Engineer: The surface this binder covers is a strand of the target and the helices and loops around it. The target is a TPM domain-containing protein from Flavobacteriaceae, and the design is a 71-residue minibinder.

Target sequence: MKFSSTALLLFLLFFSCKSQVNSDSSILQENSNSLAVVDSSNIFSISENYDLANKLVQYAEKTTRQIVVVTVDSIFPYDDIRKYAGDLRNYWGIVQKDVDNGLVLVLSTSLKKVAISTGYGTKKILTDSICKKVIDSVMVPAFKKGNYYIGVDNGVDSLIEIWNTKKTFD

Starting binder: MLELKFTDEERKLVDKYFGKNSGSIVVYDMENDEYEVISSDPKPSLDNLTPEERKQLEELREKFKKQLEQQ

Backbone model:
Amino acid sequence: MKFSSTALLLFLLFFSCKSQVNSDSSILQENSNSLAVVDSSNIFSISENYDLANKLVQYAEKTTRQIVVVTVDSIFPYDDIRKYAGDLRNYWGIVQKDVDNGLVLVLSTSLKKVAISTGYGTKKILTDSICKKVIDSVMVPAFKKGNYYIGVDNGVDSLIEIWNTKKTFD
Amino acid sequence: MLELKFTDEERKLVDKYFGKNSGSIVVYDMENDEYEVISSDPKPSLDNLTPEERKQLEELREKFKKQLEQQ
């Protein structure tokens, strides 16, 4: 760290810039973590939320593939989780300016439903059949045992693995 | 708690940009052991929007970002 008489004035500006750098780092961290996992049902621990959010953010940074996990107790005023999940995907697609390669996972333990909503590009790789298989073989067995985090975390890992290994030849 | 609510005007804009059913939705109902699927092929495009509607989409993006910052 460099200090001189001119740097005292620049140190005040640099100290503001250091606060600005911390603010910039805080802004980047906020977008990364808060956009990836929204645990409104409070069914994940603090560390589980953090671990899952970091995984999803790092995946998006490496691949541009946006995965968002949402837990909810209620979807009011929606009465149809299909519409809710689709609108969530569109909402995140607008926020992130990425309408093509997104995936939103919605879990409601209260409604006893899980939904996967895939964007236009995503569905070419993570097809309806693949999403059903991951839900049926990975997520649901854990959910039925009350292991919701394990079901979601392992389900996300399976989706990521399949997404990484499958290709579309456009 | 994220309260997702589009006004009628916002929904028209979103639907015009994304197409009515761009993407796919797979739902599992754990109580009834049933799957439901909605699938569509429309591709989202800015070409669907006028310049004014593109500006409105950017305003909507800023509104949504602000909502997320307040959570």
């Amino acid at each position: 760290m460099k200090f001189s008489s001119t740097a005292l004035l620049l140190f005040l500006l640099f100290f503001s810039c250091k606060s600005q750098v911390n603010s910039d780092s805080s802004i980047l961290q906020e977008n990364s973590n808060s956009l990836a996992v929204v645990d409104s049902s409070n069914i994940f621990s603090i560390s589980e939320n953090y671990d899952l959010a970091n995984k999803l953010v790092q995946y998006a940074e490496k691949t541009t593939r946006q995965i968002v996990v949402v837990t909810v107790d209620s979807i009011f005023p929606y009465d149809d989780i299909r519409k809710y999940a689709g609108d969530l995907r569109n909402y995140w697609g607008i926020v992130q300016k990425d309408v093509d390669n997104g995936l939103v996972l919605v879990l409601s333990t209260s409604l006893k439903k899980v939904a996967i909503s895939t964007g236009y590009g995503t569905k070419k790789i993570l097809t309806d059949s693949i999403c059903k298989k991951v839900i049926d073989s990975v997520m649901v067995p854990a959910f039925k045992k009350g292991n919701y985090y394990i079901g979601v975390d392992n389900g996300v890992d399976s989706l990521i693995e399949i997404w990484n290994t499958k290709k579309t030849f456009d | 708690m994220l309260e997702l609510k589009f006004t009628d005007e916002e929904r028209k804009l979103v639907d015009k940009y994304f197409g009515k059913n761009s993407g796919s939705i797979v739902v599992y109902d754990m109580e009834n052991d049933e799957y439901e699927v909605i699938s569509s092929d429309p591709k989202p495009s800015l070409d669907n929007l006028t310049p004014e509607e593109r500006k409105q989409l950017e305003e909507l993006r800023e509104k949504f970002k602000k909502q997320l910052e307040q959570q």

Analyst: The structures, and every verdict on whether binding rises, falls or holds, are computed rather than measured. The binder's first strand pairs with the target's backbone at V114, I116 and T118, while its helices lie against target N90, Y91, I94 and V95. Each variant is compared with the reference, the best design so far.

Engineer: Binder loop residue M30 touches target K112, K113 and F143. With M to F at position 30, is binding tightened or loosened?

Analyst: Seemingly neither, in the prediction, so the reference stands. The ring also reaches target L107 and V114, but methionine may already cover enough of this nonpolar patch.

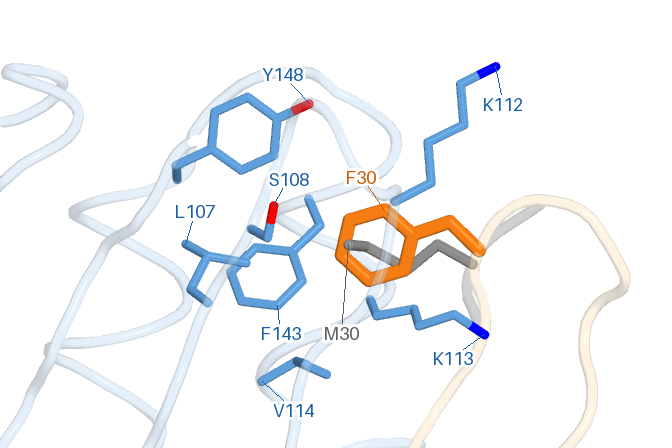
M to F at position 30 near target L107, K112, V114 and F143, with the old side chain gray, the new one orange and target residues blue. These views use one predicted model apiece and draw its polar contacts as dashes; the text follows the consensus of the predictions, so the two can differ.

Engineer: On the binder's second strand, I38 rests on target R82; in its second helix, L57 meets target I94. Would I to T at position 38 with L to F at position 57 raise or lower binding?

Analyst: Neither; predicted binding is about level, and the pair is dropped. Threonine hydrogen-bonds to R82 and phenylalanine still meets I94, possibly exchanging contacts of similar worth.

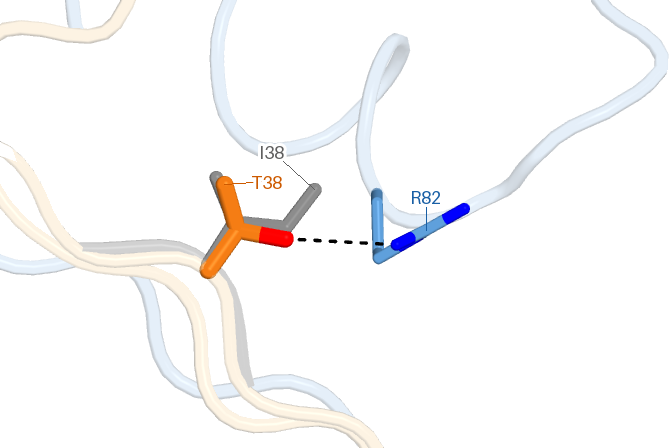
I to T at position 38, beside target R82.

Engineer: Binder loop residue S22 only grazes target R89 and Y120. Briefly, what is the expected effect of S to A at position 22?

Analyst: Essentially none is expected, so serine stays. There is a backbone hydrogen bond to R89 with alanine, and the serine hydroxyl seems dispensable.

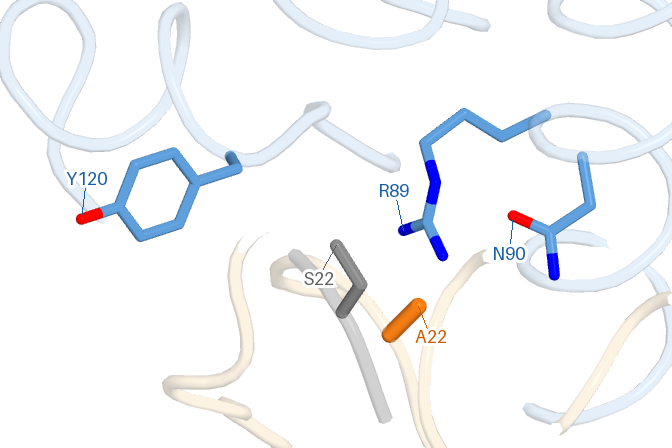
S to A at position 22, with target R89, N90 and Y120.

Engineer: F18, in the binder's first helix, lies against target N90, I94 and V99. Tell me whether F to I at position 18 gains or loses affinity.

Analyst: It gains predicted affinity and becomes the reference. Isoleucine keeps the same partners, and binder V14 now reaches target I94. A smaller, branched side chain may let the helix settle more snugly.

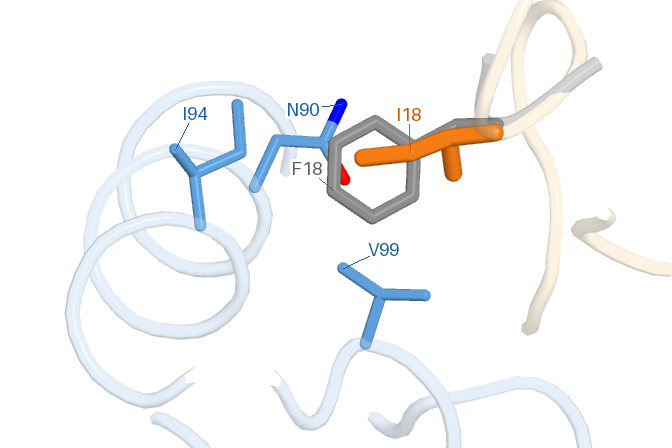
F to I at position 18, with target N90, I94 and V99.

Engineer: Binder loop residue L4 touches target Y78, Y84, D87, L88 and Y91, and first-strand I25 touches target R82, G86 and S117. Determine whether binding rises after L to M at position 4 with I to V at position 25.

Analyst: Yes, it is predicted to rise, and both carry forward. Methionine lets go of Y84 and valine of G86, while binder G23 gains a backbone hydrogen bond to target K123 and binder V26 reaches target K132. The strand may sit better, but neither replacement can be credited alone.

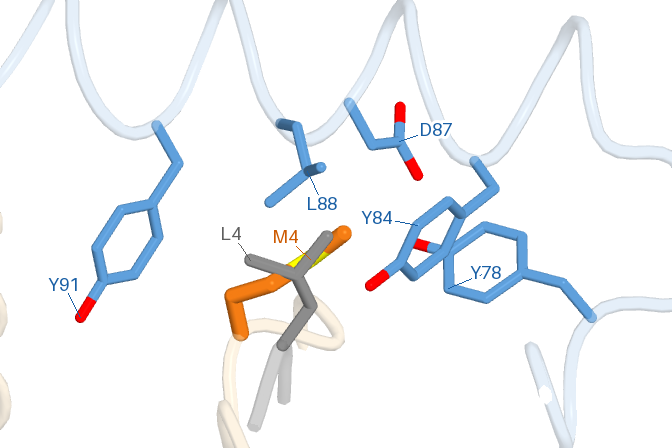
L to M at position 4, with target Y78, Y84, D87, L88 and Y91.

Engineer: R61, in the binder's second helix, contacts target I94, V95 and the like-charged K97, and hydrogen-bonds to the V95 backbone. What's R to P at position 61 likely to do?

Analyst: Diminish predicted binding sharply, so arginine stays. Proline touches I94 and K97 but loses V95 entirely. Lacking a backbone amide hydrogen, it probably disrupts the helix too.

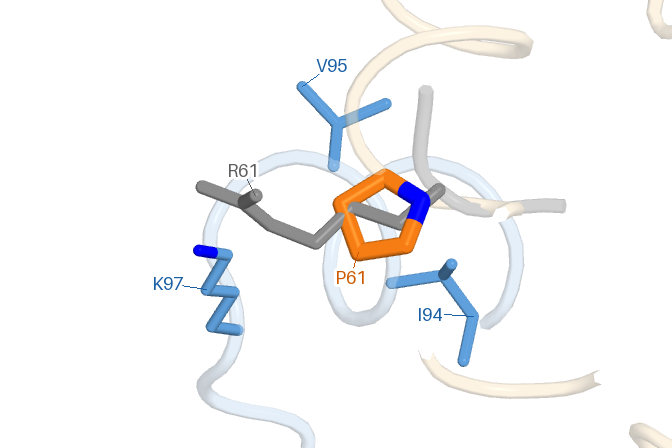
R to P at position 61, with target I94, V95 and K97.

Engineer: Binder I18 touches target N90, I94 and V99, and the backbone of binder loop residue G23 bonds to target K123. With I to V at position 18 and G to Y at position 23, is binding tightened or loosened?

Analyst: Loosened, by the look of the prediction, so neither is kept. Valine loses I94. Tyrosine trades K123 for target K83, G86 and a hydrogen bond to D87, while binder S24 loses hydrogen bonds to target T118 and D128. Thinner packing, a displaced loop or both could be responsible.

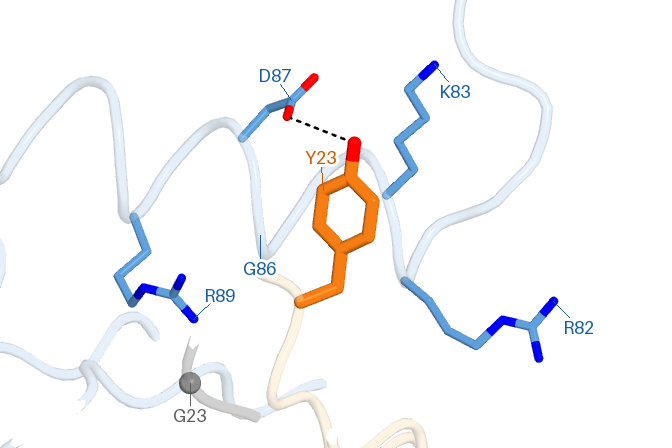
G to Y at position 23 near target K83, G86 and D87, with the old binder laid onto the new pose.

Engineer: Binder loop residue K5 leans on target P77, and first-strand D29 forms a salt bridge with target K113. Would K to G at position 5 with D to E at position 29 raise or lower binding?

Analyst: Lower it, the prediction says, and the reference stands. Glutamate keeps the bridge, but glycine leaves P77 and only brushes target Y78, and binder M4 loses target D87. A floppier loop is a plausible cause, though the replacements are not separated.

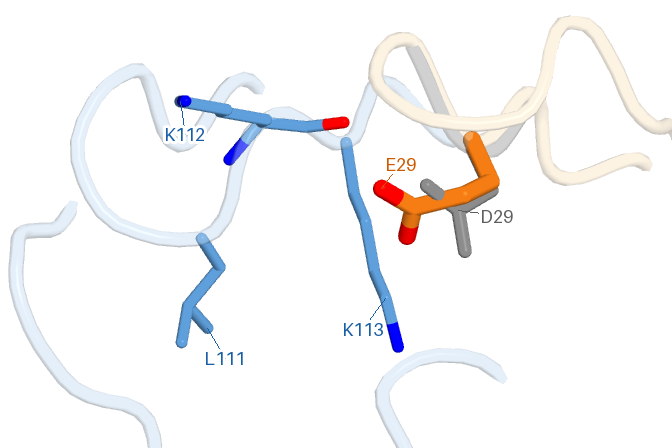
D to E at position 29, with target L111, K112 and K113.

Engineer: Binder I18 still sits against target N90, I94 and V99. In short, what is the expected effect of I to F at position 18?

Analyst: It is expected to diminish binding greatly, so isoleucine stays. The ring touches the same residues, so the contacts alone do not explain the drop. Both directions of this swap favor isoleucine, which suggests that shape matters here.

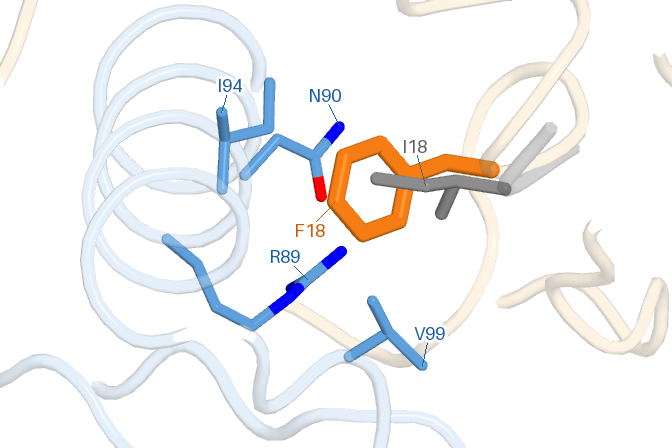
I to F at position 18, with target R89, N90, I94 and V99.

Engineer: V27, on the binder's first strand, contacts target I81, R82, K113 and A115. Tell me whether V to A at position 27 gains or loses affinity.

Analyst: Neither; computed affinity is about the same, and valine stays. Alanine retains only A115, so the other contacts apparently add little.

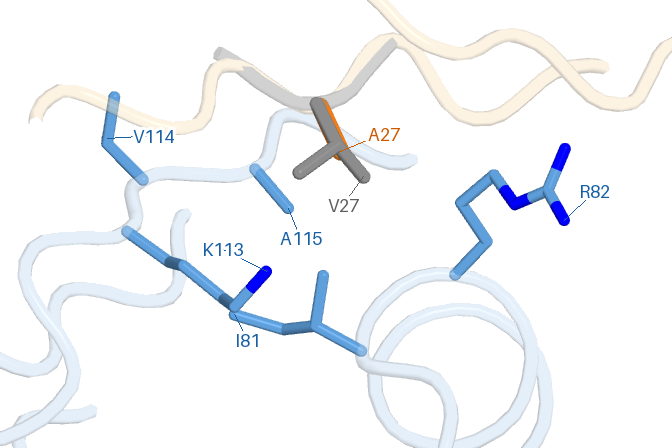
V to A at position 27, with target I81, R82, K113 and A115.

Engineer: Binder loop residue P42 hardly reaches target Y120. Determine whether binding rises after P to A at position 42.

Analyst: Yes, modelled binding rises, making this the reference. Alanine is just as peripheral, so its contacts offer no explanation. Elsewhere, binder K65 gains target V95 and binder S39 loses a hydrogen bond to target K123. Removing proline's constraint may let the loop relax.

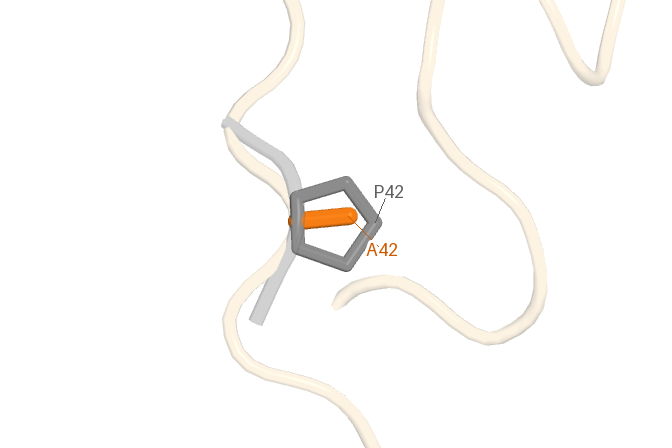
P to A at position 42, with no target residue close enough to draw.

Engineer: In this reference, binder M30 still touches target K112, K113 and F143. What's M to F at position 30 likely to do here?

Analyst: Likely nothing, as predicted before, so methionine stays. The ring again adds target L107 and V114, and the extra coverage seems to bring no net benefit.

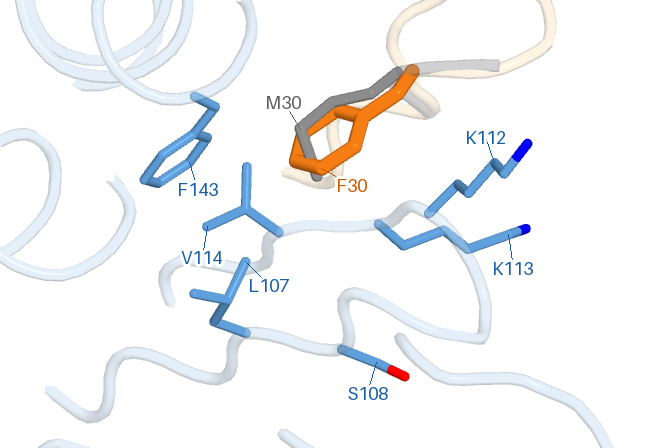
M to F at position 30, with target L107, K112, K113, V114 and F143.

Engineer: Binder S24, on the first strand, pairs with target T118, touches K123 and hydrogen-bonds to D128. With S to Y at position 24, is binding tightened or loosened?

Analyst: Loosened, going by the prediction, so serine stays. Tyrosine keeps the backbone pairing, reaches target C131 and bonds to the backbone of target L126 and T127, but loses the D128 hydrogen bond. A small polar group probably fits here better than a bulky ring.

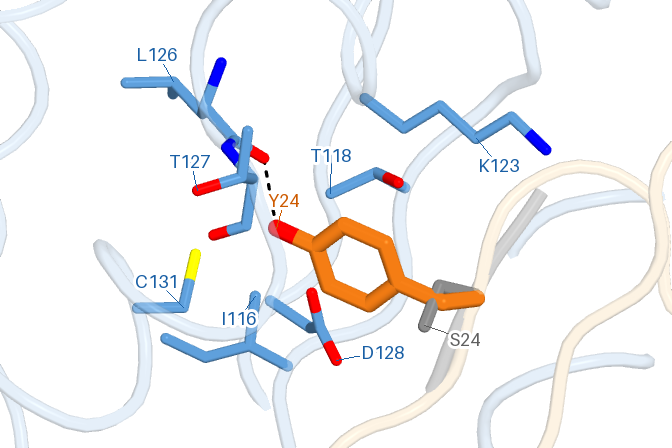
S to Y at position 24, with target T118, K123, L126, T127, D128 and C131.

Engineer: E36, on the binder's second strand, makes a salt bridge with target R82 but lies near the negative D80. Would E to Y at position 36 raise or lower binding?

Analyst: Neither is expected, and the reference stands. Tyrosine rests against R82. Losing the attraction may be offset by that packing and by relief from the repulsion.

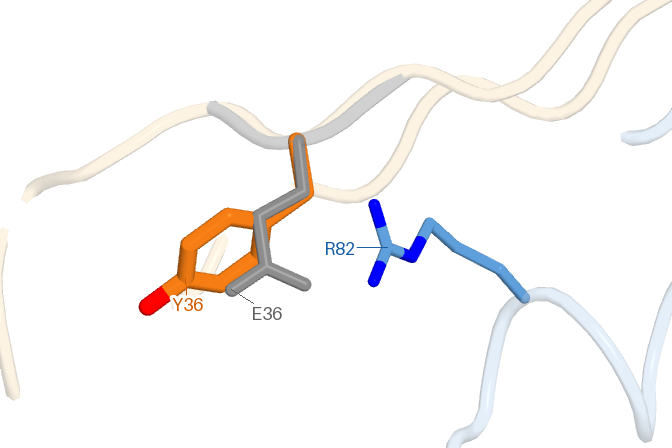
E to Y at position 36, beside target R82.

Engineer: Binder loop residue D41 forms a salt bridge with target K123, and second-helix F64 covers target Y91, I94 and V95, with a backbone hydrogen bond to Y91. What is the expected effect of D to A at position 41 with F to T at position 64?

Analyst: They are expected to diminish binding greatly, and both are dropped. The bridge and hydrogen bond disappear. Threonine keeps the same neighbors, but binder I18 and L57 lose target I94. Lost charge pairing or looser helix packing could each contribute.

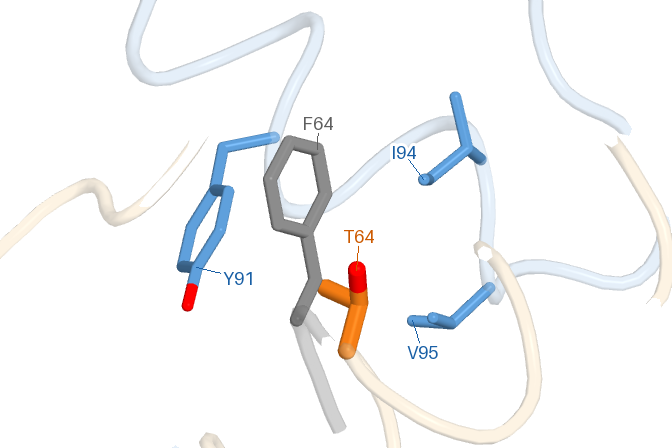
F to T at position 64, with target Y91, I94 and V95.

Engineer: Binder loop residue K43 lies against target Y120. Tell me whether K to E at position 43 gains or loses affinity.

Analyst: Neither; predicted affinity holds, and lysine stays. Glutamate keeps the contact and adds a hydrogen bond to Y120. The sign of the charge seems unimportant beside this neutral ring.

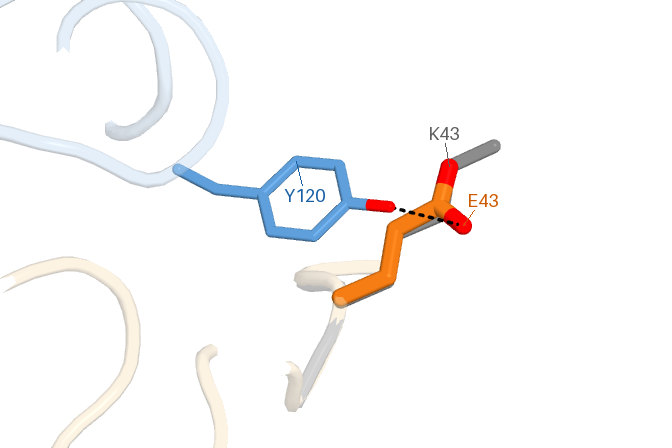
K to E at position 43, beside target Y120.

Engineer: Binder Y28, on the first strand, pairs with target V114 and touches I135 and V140. Determine whether binding rises after Y to M at position 28.

Analyst: No, computed binding stays about flat, and tyrosine remains. Methionine preserves the pairing and contacts V114 and I135, though not V140. The backbone bond may matter more than the ring.

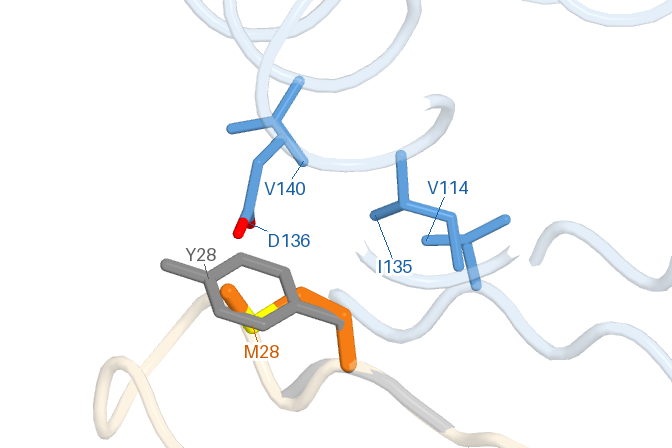
Y to M at position 28, with target V114, I135, D136 and V140.

Engineer: Binder V27 contacts target I81, R82, K113 and A115. What's V to L at position 27 likely to do?

Analyst: Likely nothing, by the prediction, so valine stays. Leucine keeps all but A115. With alanine also neutral, this position appears tolerant of different nonpolar sizes.

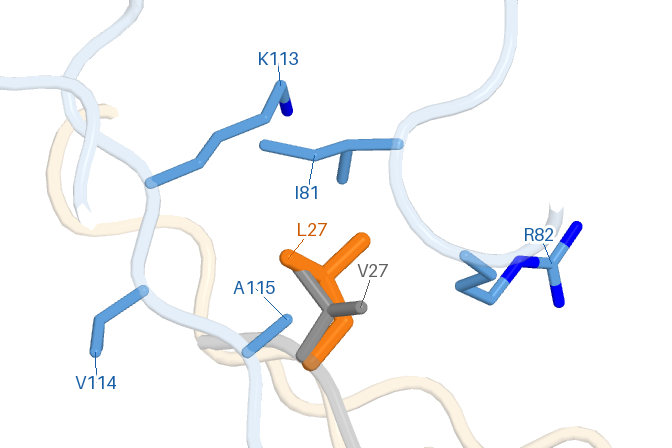
V to L at position 27, with target I81, R82, K113 and A115.

Engineer: Which design comes out best overall?

Analyst: The one carrying L to M at position 4, F to I at position 18, I to V at position 25 and P to A at position 42. It is predicted to bind far better than the start, and its interface is modelled with confidence.

Final binder: MLEMKFTDEERKLVDKYIGKNSGSVVVYDMENDEYEVISSDAKPSLDNLTPEERKQLEELREKFKKQLEQQ

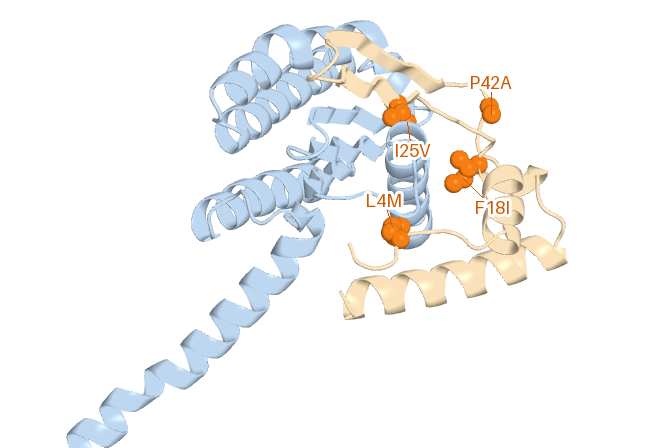
The whole final complex, with the target pale blue, the binder pale orange and side chains that differ from the start as orange spheres.

Engineer: What does this target want from a binder?

Analyst: The predictions favor a strand whose positions 24, 26 and 28 pair with target T118, I116 and V114, with a small serine at 24 bonding to target D128. They also favor nonpolar helix faces over target Y91, I94, V95 and V99, most clearly isoleucine rather than phenylalanine at binder position 18. Alanine is preferred to proline at 42, and binder M4 and V25 are supported as a pair.

Binder positions 22, 27, 28, 30, 36 and 43 tolerate the replacements tried, and extra contacts alone do not ensure a predicted gain. The predictions argue against proline at 61 and a bulky ring at 24. On the less certain evidence of paired replacements, they also favor keeping binder K5, G23 and D29, the D41 salt bridge to target K123, and the aromatic F64 against the target's helix.